Student: The target is an ASCH/PUA domain-containing protein from Clostridia, possibly just one domain of it. What is the site like?

Tutor: It is largely helical, with both hydrophobic and charged side chains. All structures here are modelled, and binding effects are predicted from them, not measured.

Student: Here is the target: MKLHELKILPEYYEKVISGEKSFEVRKDDRQFSIGDLIRLKEFDKDFTGRDYLVKIIYKLNGGNYGLEKGYCILSIKPHIEGMDKEKTIRDFLKQAIKEQEKELCMYLSGQYTKGESYEKEIIDECIHDVRLLESYL

And the starting minibinder: MTPEEQREIRALIAEIDPEELGIDEQLAFFKFFFTPSSPLLKEIRALRESGEPDFDELKELFEFFREVQRATTLIGPYIIKDVLGPR

The predicted pose of the binder on its target:
Amino acid sequence: MKLHELKILPEYYEKVISGEKSFEVRKDDRQFSIGDLIRLKEFDKDFTGRDYLVKIIYKLNGGNYGLEKGYCILSIKPHIEGMDKEKTIRDFLKQAIKEQEKELCMYLSGQYTKGESYEKEIIDECIHDVRLLESYL
Amino acid sequence: MTPEEQREIRALIAEIDPEELGIDEQLAFFKFFFTPSSPLLKEIRALRESGEPDFDELKELFEFFREVQRATTLIGPYIIKDVLGPR
């Protein structure tokens, strides 16, 4: 089982994490095999800091159905790492919660000359929810 | 995010039963809506910082963001309970 790291544009990144896009069309230049992992790294001029781990569950080789030889279509599904599952999920949740709280707090501290009371109210509620979720960890 | 996309996401949220979702679906939903680079919060910030923000649109996006965040708090505890166990 290999881990491949591939760049993905933000538009397609969003569709993969939503489940709308369950495939990747790639040049077959990395010896992709069924069972291998892909870390899809969101990239728009620079890496955004987001990535998403998927598993290859099927591979269609090029040379058929209009797909150029030397390319492949990889069927993918989200991957939760095996024996380290609990630690990986806990670390992900801790980091995601911490960073979301930071982002919400930075929004409130931003310079909005026409601050609206509903914005502050909604963001404060979201911060409360994030902190409540953190308390379960 | 378009009004059509918002309607689709609202429909998905209304059908969520966390007890019937598998862990992969729970994590995918959580990852989609509750990540460090939330696309909704980014969109809200971009609209607010535009030269001529549409404040009615901004308010609608904020209320949609609240709905999505609330749905995430439904899923999060189930991930913690079903996968991580009590702490």

What does the binder substitution R45E do?

Tutor: R45, in helix 2, has no assignable contacts because the starting design lacks a reliable pose. The predicted effect is positive, and this becomes the parent sequence. E45 makes no lasting target contact, so contacts don't explain the gain.

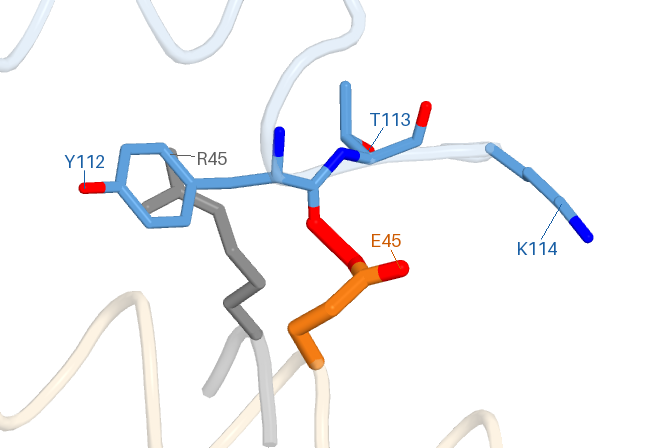
R45E near target Y112, T113 and K114, with the old side chain gray, the new orange and target residues blue. Here and below, any dashes link polar atoms that lie close in one sampled model; only those that persist from model to model count as bonds in the text.

Student: What about F62H/Q69Y?

Tutor: In helix 3, F62 lies against target Y107, Y118, E119, I122 and I123, while Q69 hydrogen-bonds to target Q100 and touches C126. Computed binding goes down sharply, leaving no dependable pose. Tyrosine may be too bulky at 69, but neither substitution is isolated.

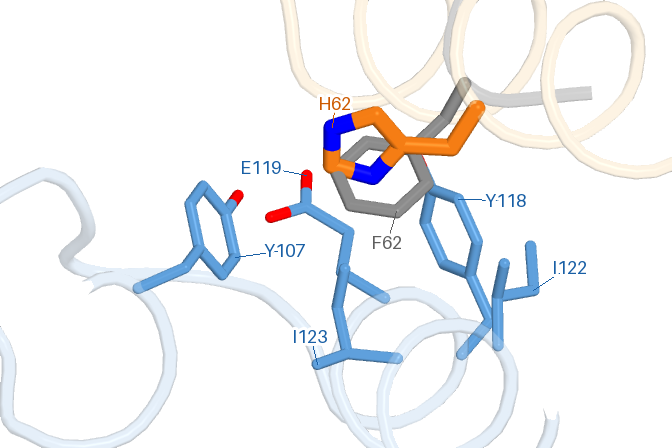
F62H with target Y107, Y118 and I122.

Student: And L41R/E45R?

Tutor: In helix 2, L41 touches target Y107, and E45 has no steady partner. The calculation strongly disfavors the pair, and placement becomes uncertain. Restoring R45 may undo the earlier gain, and charge may suit 41 poorly.

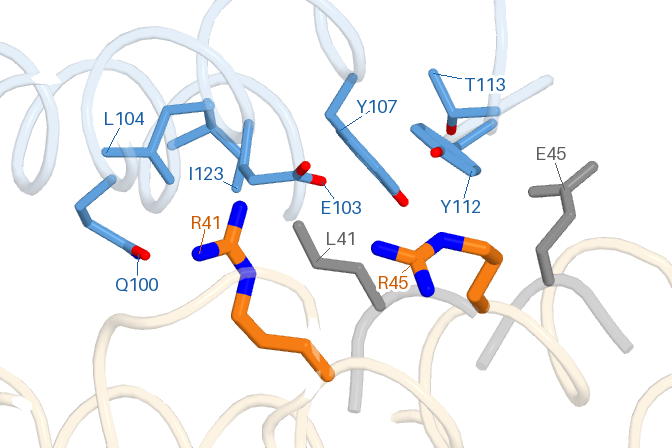
L41R/E45R with target E103, Y107 and Y112.

Student: How does F30P/R48K fare?

Tutor: On helix 2, F30 meets target F92, L93 and L133, and R48 forms a salt bridge with target E119. The variant badly underperforms in silico, with no clear pose. Proline plausibly disrupts both helix and hydrophobic packing.

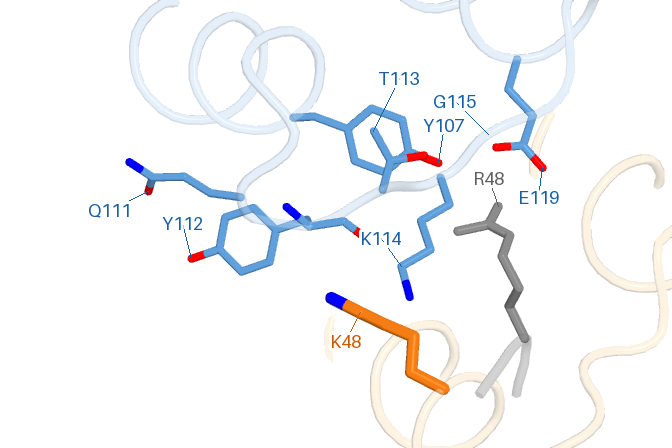
R48K with target Y107 and E119.

Student: What happens with F65H/G76R?

Tutor: In helix 3, F65 contacts target L104 and C126, while G76 grazes target L133. The predicted effect is strongly negative, with no reliable placement. Added polarity or crowding near these leucines could be responsible.

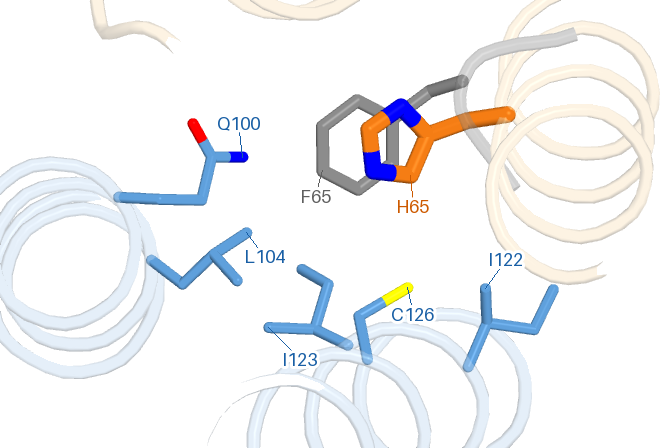
F65H with target L104 and C126.

Student: And F30N/F62Y?

Tutor: F30 covers the target patch around F92, and F62 the one around I122. Computed binding falls steeply, and the pose is unresolved. Small, polar asparagine probably replaces phenylalanine poorly, though tyrosine may contribute.

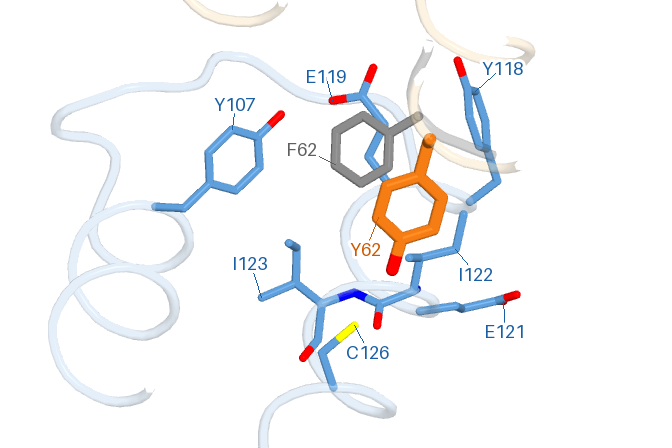
F62Y with target Y107, E119 and I122.

Student: What of L27I/F62L?

Tutor: L27, in helix 2, touches target I89 and F92; F62 sits as before. The pair is predicted to be harmless but isn't kept. I27 loses target F92, and L62 loses target Y107, which binder I44 and R48 now touch, perhaps compensating.

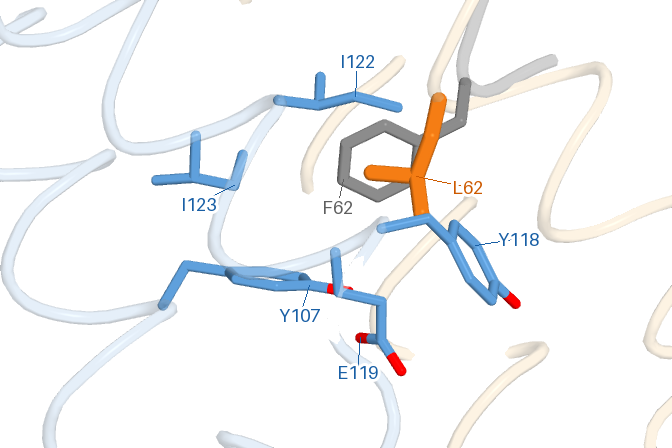
F62L with target Y107, Y118 and I123.

Student: What does I80T do?

Tutor: I80, in helix 3, rests against target Y136 and L137. The predicted effect is negative, and no trustworthy pose remains. Threonine is probably too small and polar for these neighbors.

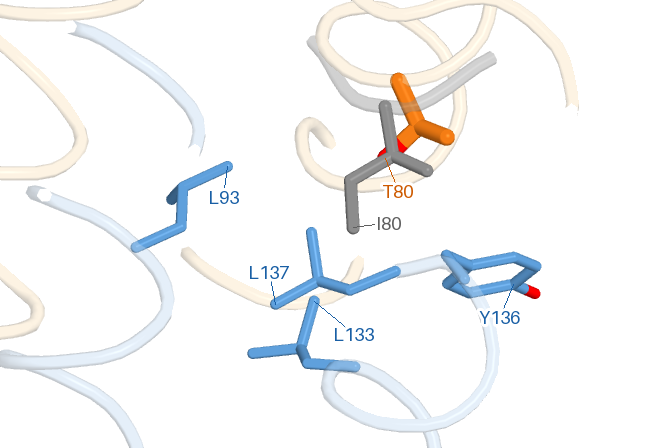
I80T with target Y136 and L137.

Student: And the trial of P77I/L84F?

Tutor: In helix 3, P77 touches target L133, and L84 touches target E86 and R90. Computed binding goes up greatly, and both are carried forward. I77 meets target Y136, F84 adds target L137, and binder I80 gains target L93, though binder S38 and R87 lose contacts. Removing proline may steady the helix while phenylalanine extends the packing.

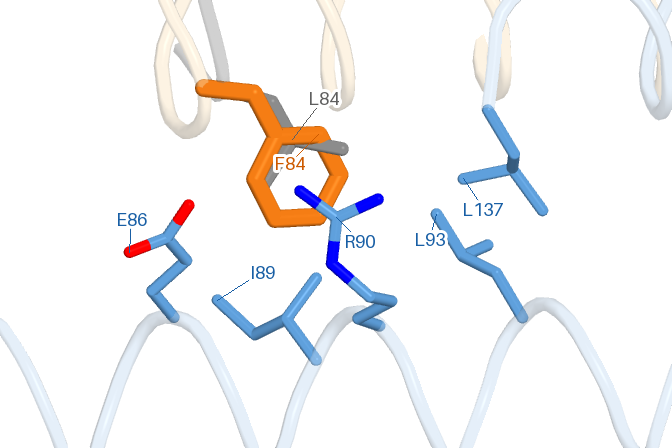
L84F with target E86, R90 and L137.

Student: How about E45A/R48K?

Tutor: E45 now hydrogen-bonds to target Y112, and R48 pairs with target E119. The predicted effect is neutral, so the parent sequence stays. A45 touches Y112, while K48 keeps the salt bridge and hydrogen-bonds to target Y107. Either positive side chain seems adequate.

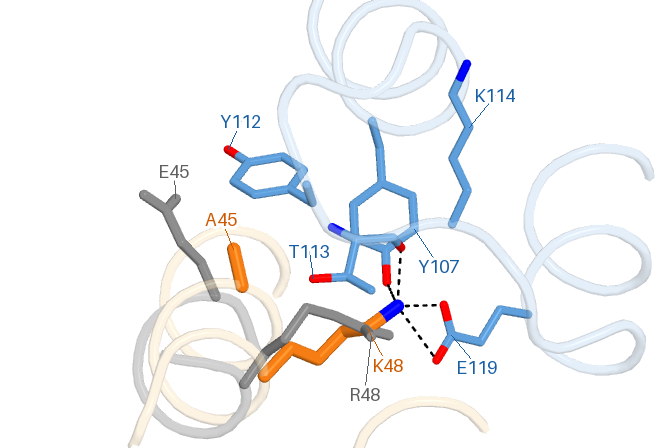
E45A/R48K with target Y107, Y112 and E119.

Student: And R70N/I79H?

Tutor: In helix 3, R70 forms a salt bridge with target D129, and I79 brushes target I89 and L93. The pair is predicted to be very harmful, with no settled pose. Losing the charge pair is a plausible cause, although H79 may also matter.

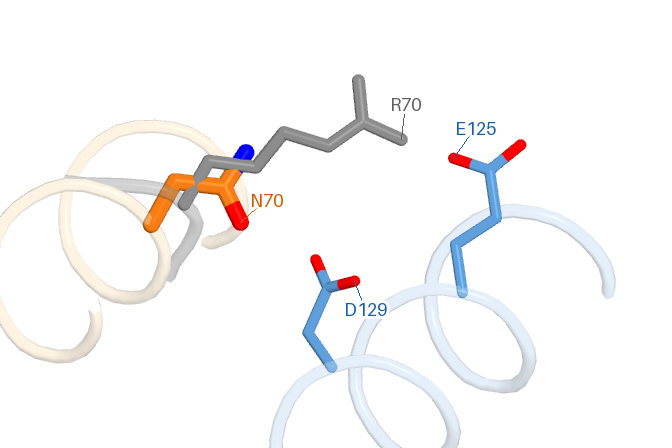
R70N with target E125 and D129.

Student: What about F65L/R70K?

Tutor: F65 contacts target L104 and C126, and R70 pairs with target D129. Computed binding is about level, and neither is kept. L65 only skims target I123 and C126, and K70 hardly reaches D129. Binder R66 now bridges to D129, possibly compensating.

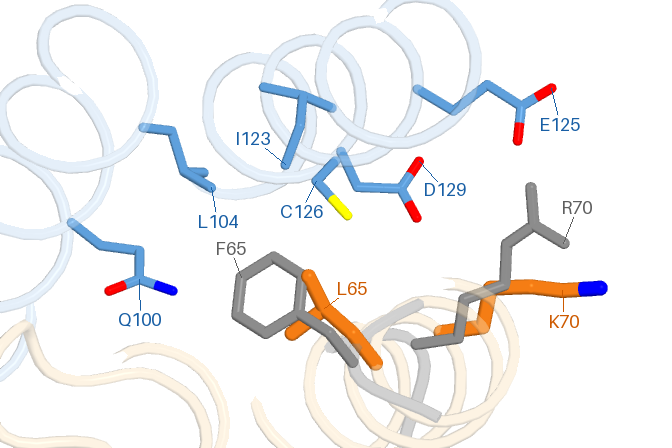
F65L/R70K with target L104, C126 and D129.

Student: How does E45Q/F62H do?

Tutor: E45 hydrogen-bonds to target Y112, and F62 occupies the patch around target I122. The variant outperforms in silico and becomes the parent sequence. Q45 hydrogen-bonds to target Q111, while H62 touches target E119 and I122. Removing a negative charge may help near this acidic surface. Histidine's earlier setback may therefore reflect Q69Y or the different parent sequence.

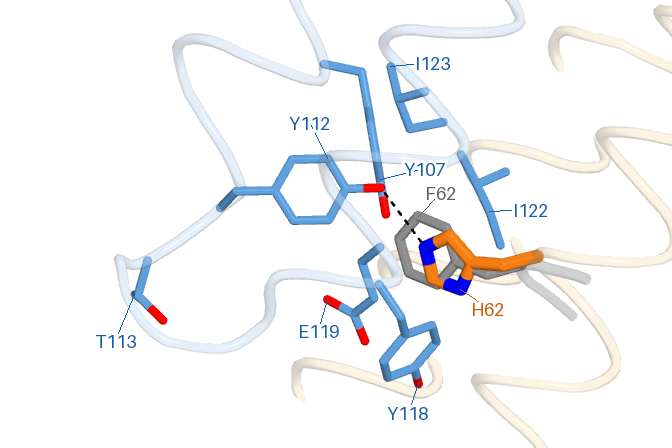
F62H with target Y107, E119 and I122.

Student: And R48K alone?

Tutor: R48 pairs with target E119 and hydrogen-bonds to the backbone of target Q111. The calculation is indifferent, so arginine stays. K48 loses the hydrogen bond but retains the salt bridge, suggesting that charge matters more, and that F30P drove the earlier loss.

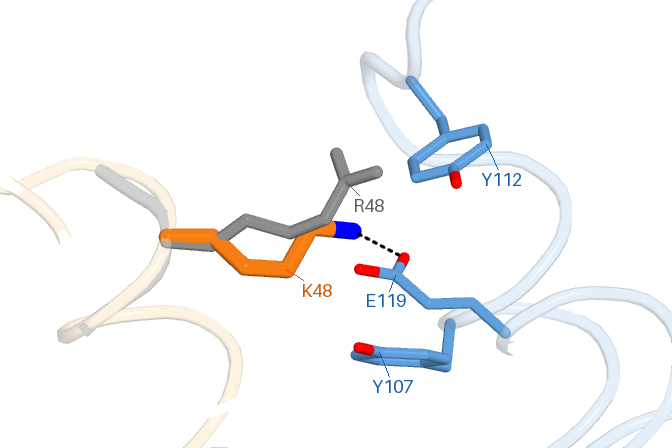
R48K with target Y107, Y112 and E119.

Student: What does D24V/V83I do?

Tutor: D24, in helix 2, grazes target K85; V83, in helix 3, contacts target E86 and I89. The calculation disfavors the pair. V24 has no steady partner and I83 keeps the same ones, so contacts leave the decline unexplained.

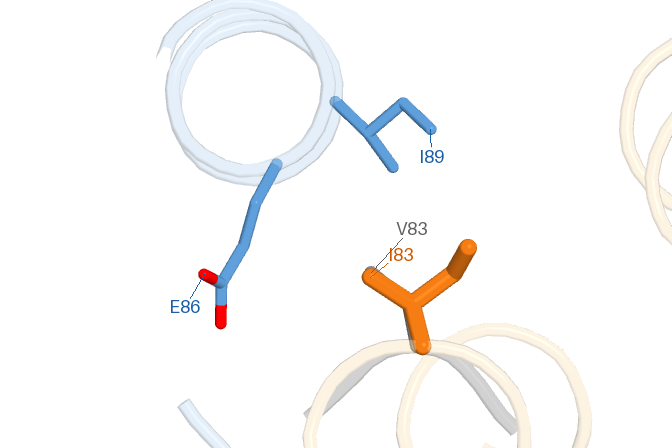
V83I with target E86 and I89.

Student: And I80W?

Tutor: I80 nestles among target L93, L133, Y136 and L137. Computed binding goes down. W80 reaches target R90 and hydrogen-bonds to Y136's backbone, but it and binder F30 lose L133, and binder Q69 loses its bond to target Q100. The large ring probably shifts the interface.

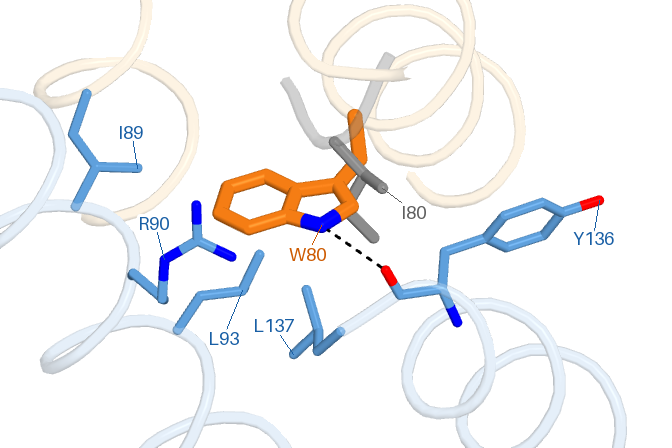
I80W with target R90, L93 and Y136.

Student: What about I44M/F65L?

Tutor: I44, in helix 2, touches target Y107, and F65 meets target L104, I123 and C126. The pair is predicted to be helpful and is kept. M44 retains Y107, L65 retains C126, and binder L41 and Q45 gain L104 and Y107, respectively. Flexible methionine and smaller leucine may together let helix 2 settle against the target.

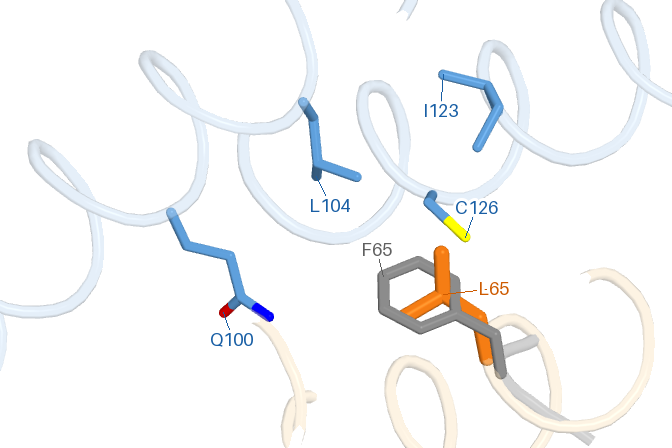
F65L with target L104, I123 and C126.

Student: Which design comes out best?

Tutor: The one carrying I44M/R45Q/F62H/F65L/P77I/L84F, which far outperforms the start in silico and has a confidently modelled interface: MTPEEQREIRALIAEIDPEELGIDEQLAFFKFFFTPSSPLLKEMQALRESGEPDFDELKELHEFLREVQRATTLIGIYIIKDVFGPR

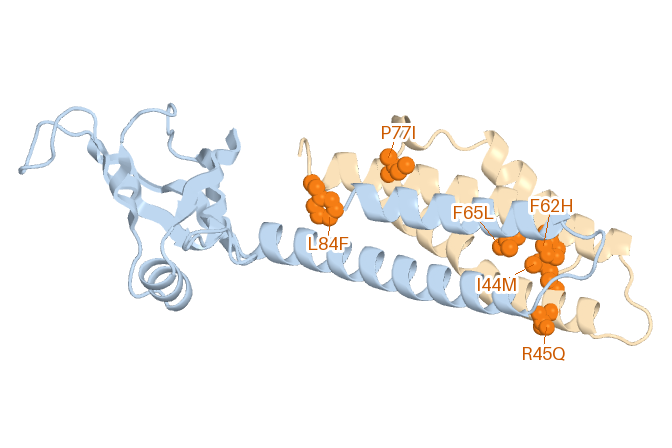
The final complex, with the target pale blue, the binder pale orange and side chains differing from the start as orange spheres.

Student: What does this target want from a binder?

Tutor: The predictions favor hydrophobic packing from two helices: binder F30 against target F92 and L93, L41 and M44 against target Y107, L65 against target C126, and I77, I80 and F84 around target Y136, L137 and R90. At 80, isoleucine is favored over both threonine and tryptophan.

Around that core, they favor positive side chains at binder 66 and 70 facing target E125 and D129, and Q69 hydrogen-bonding to target Q100. Position 48 accepts arginine or lysine, and 62 accepts phenylalanine, leucine or histidine in suitable combinations.

They argue against arginine at 45. Less certainly, since these substitutions come in pairs, they suggest avoiding proline within the contact helices, polar residues at 30, 41 and 65, a bulky ring at 69, and loss of the charge at 70.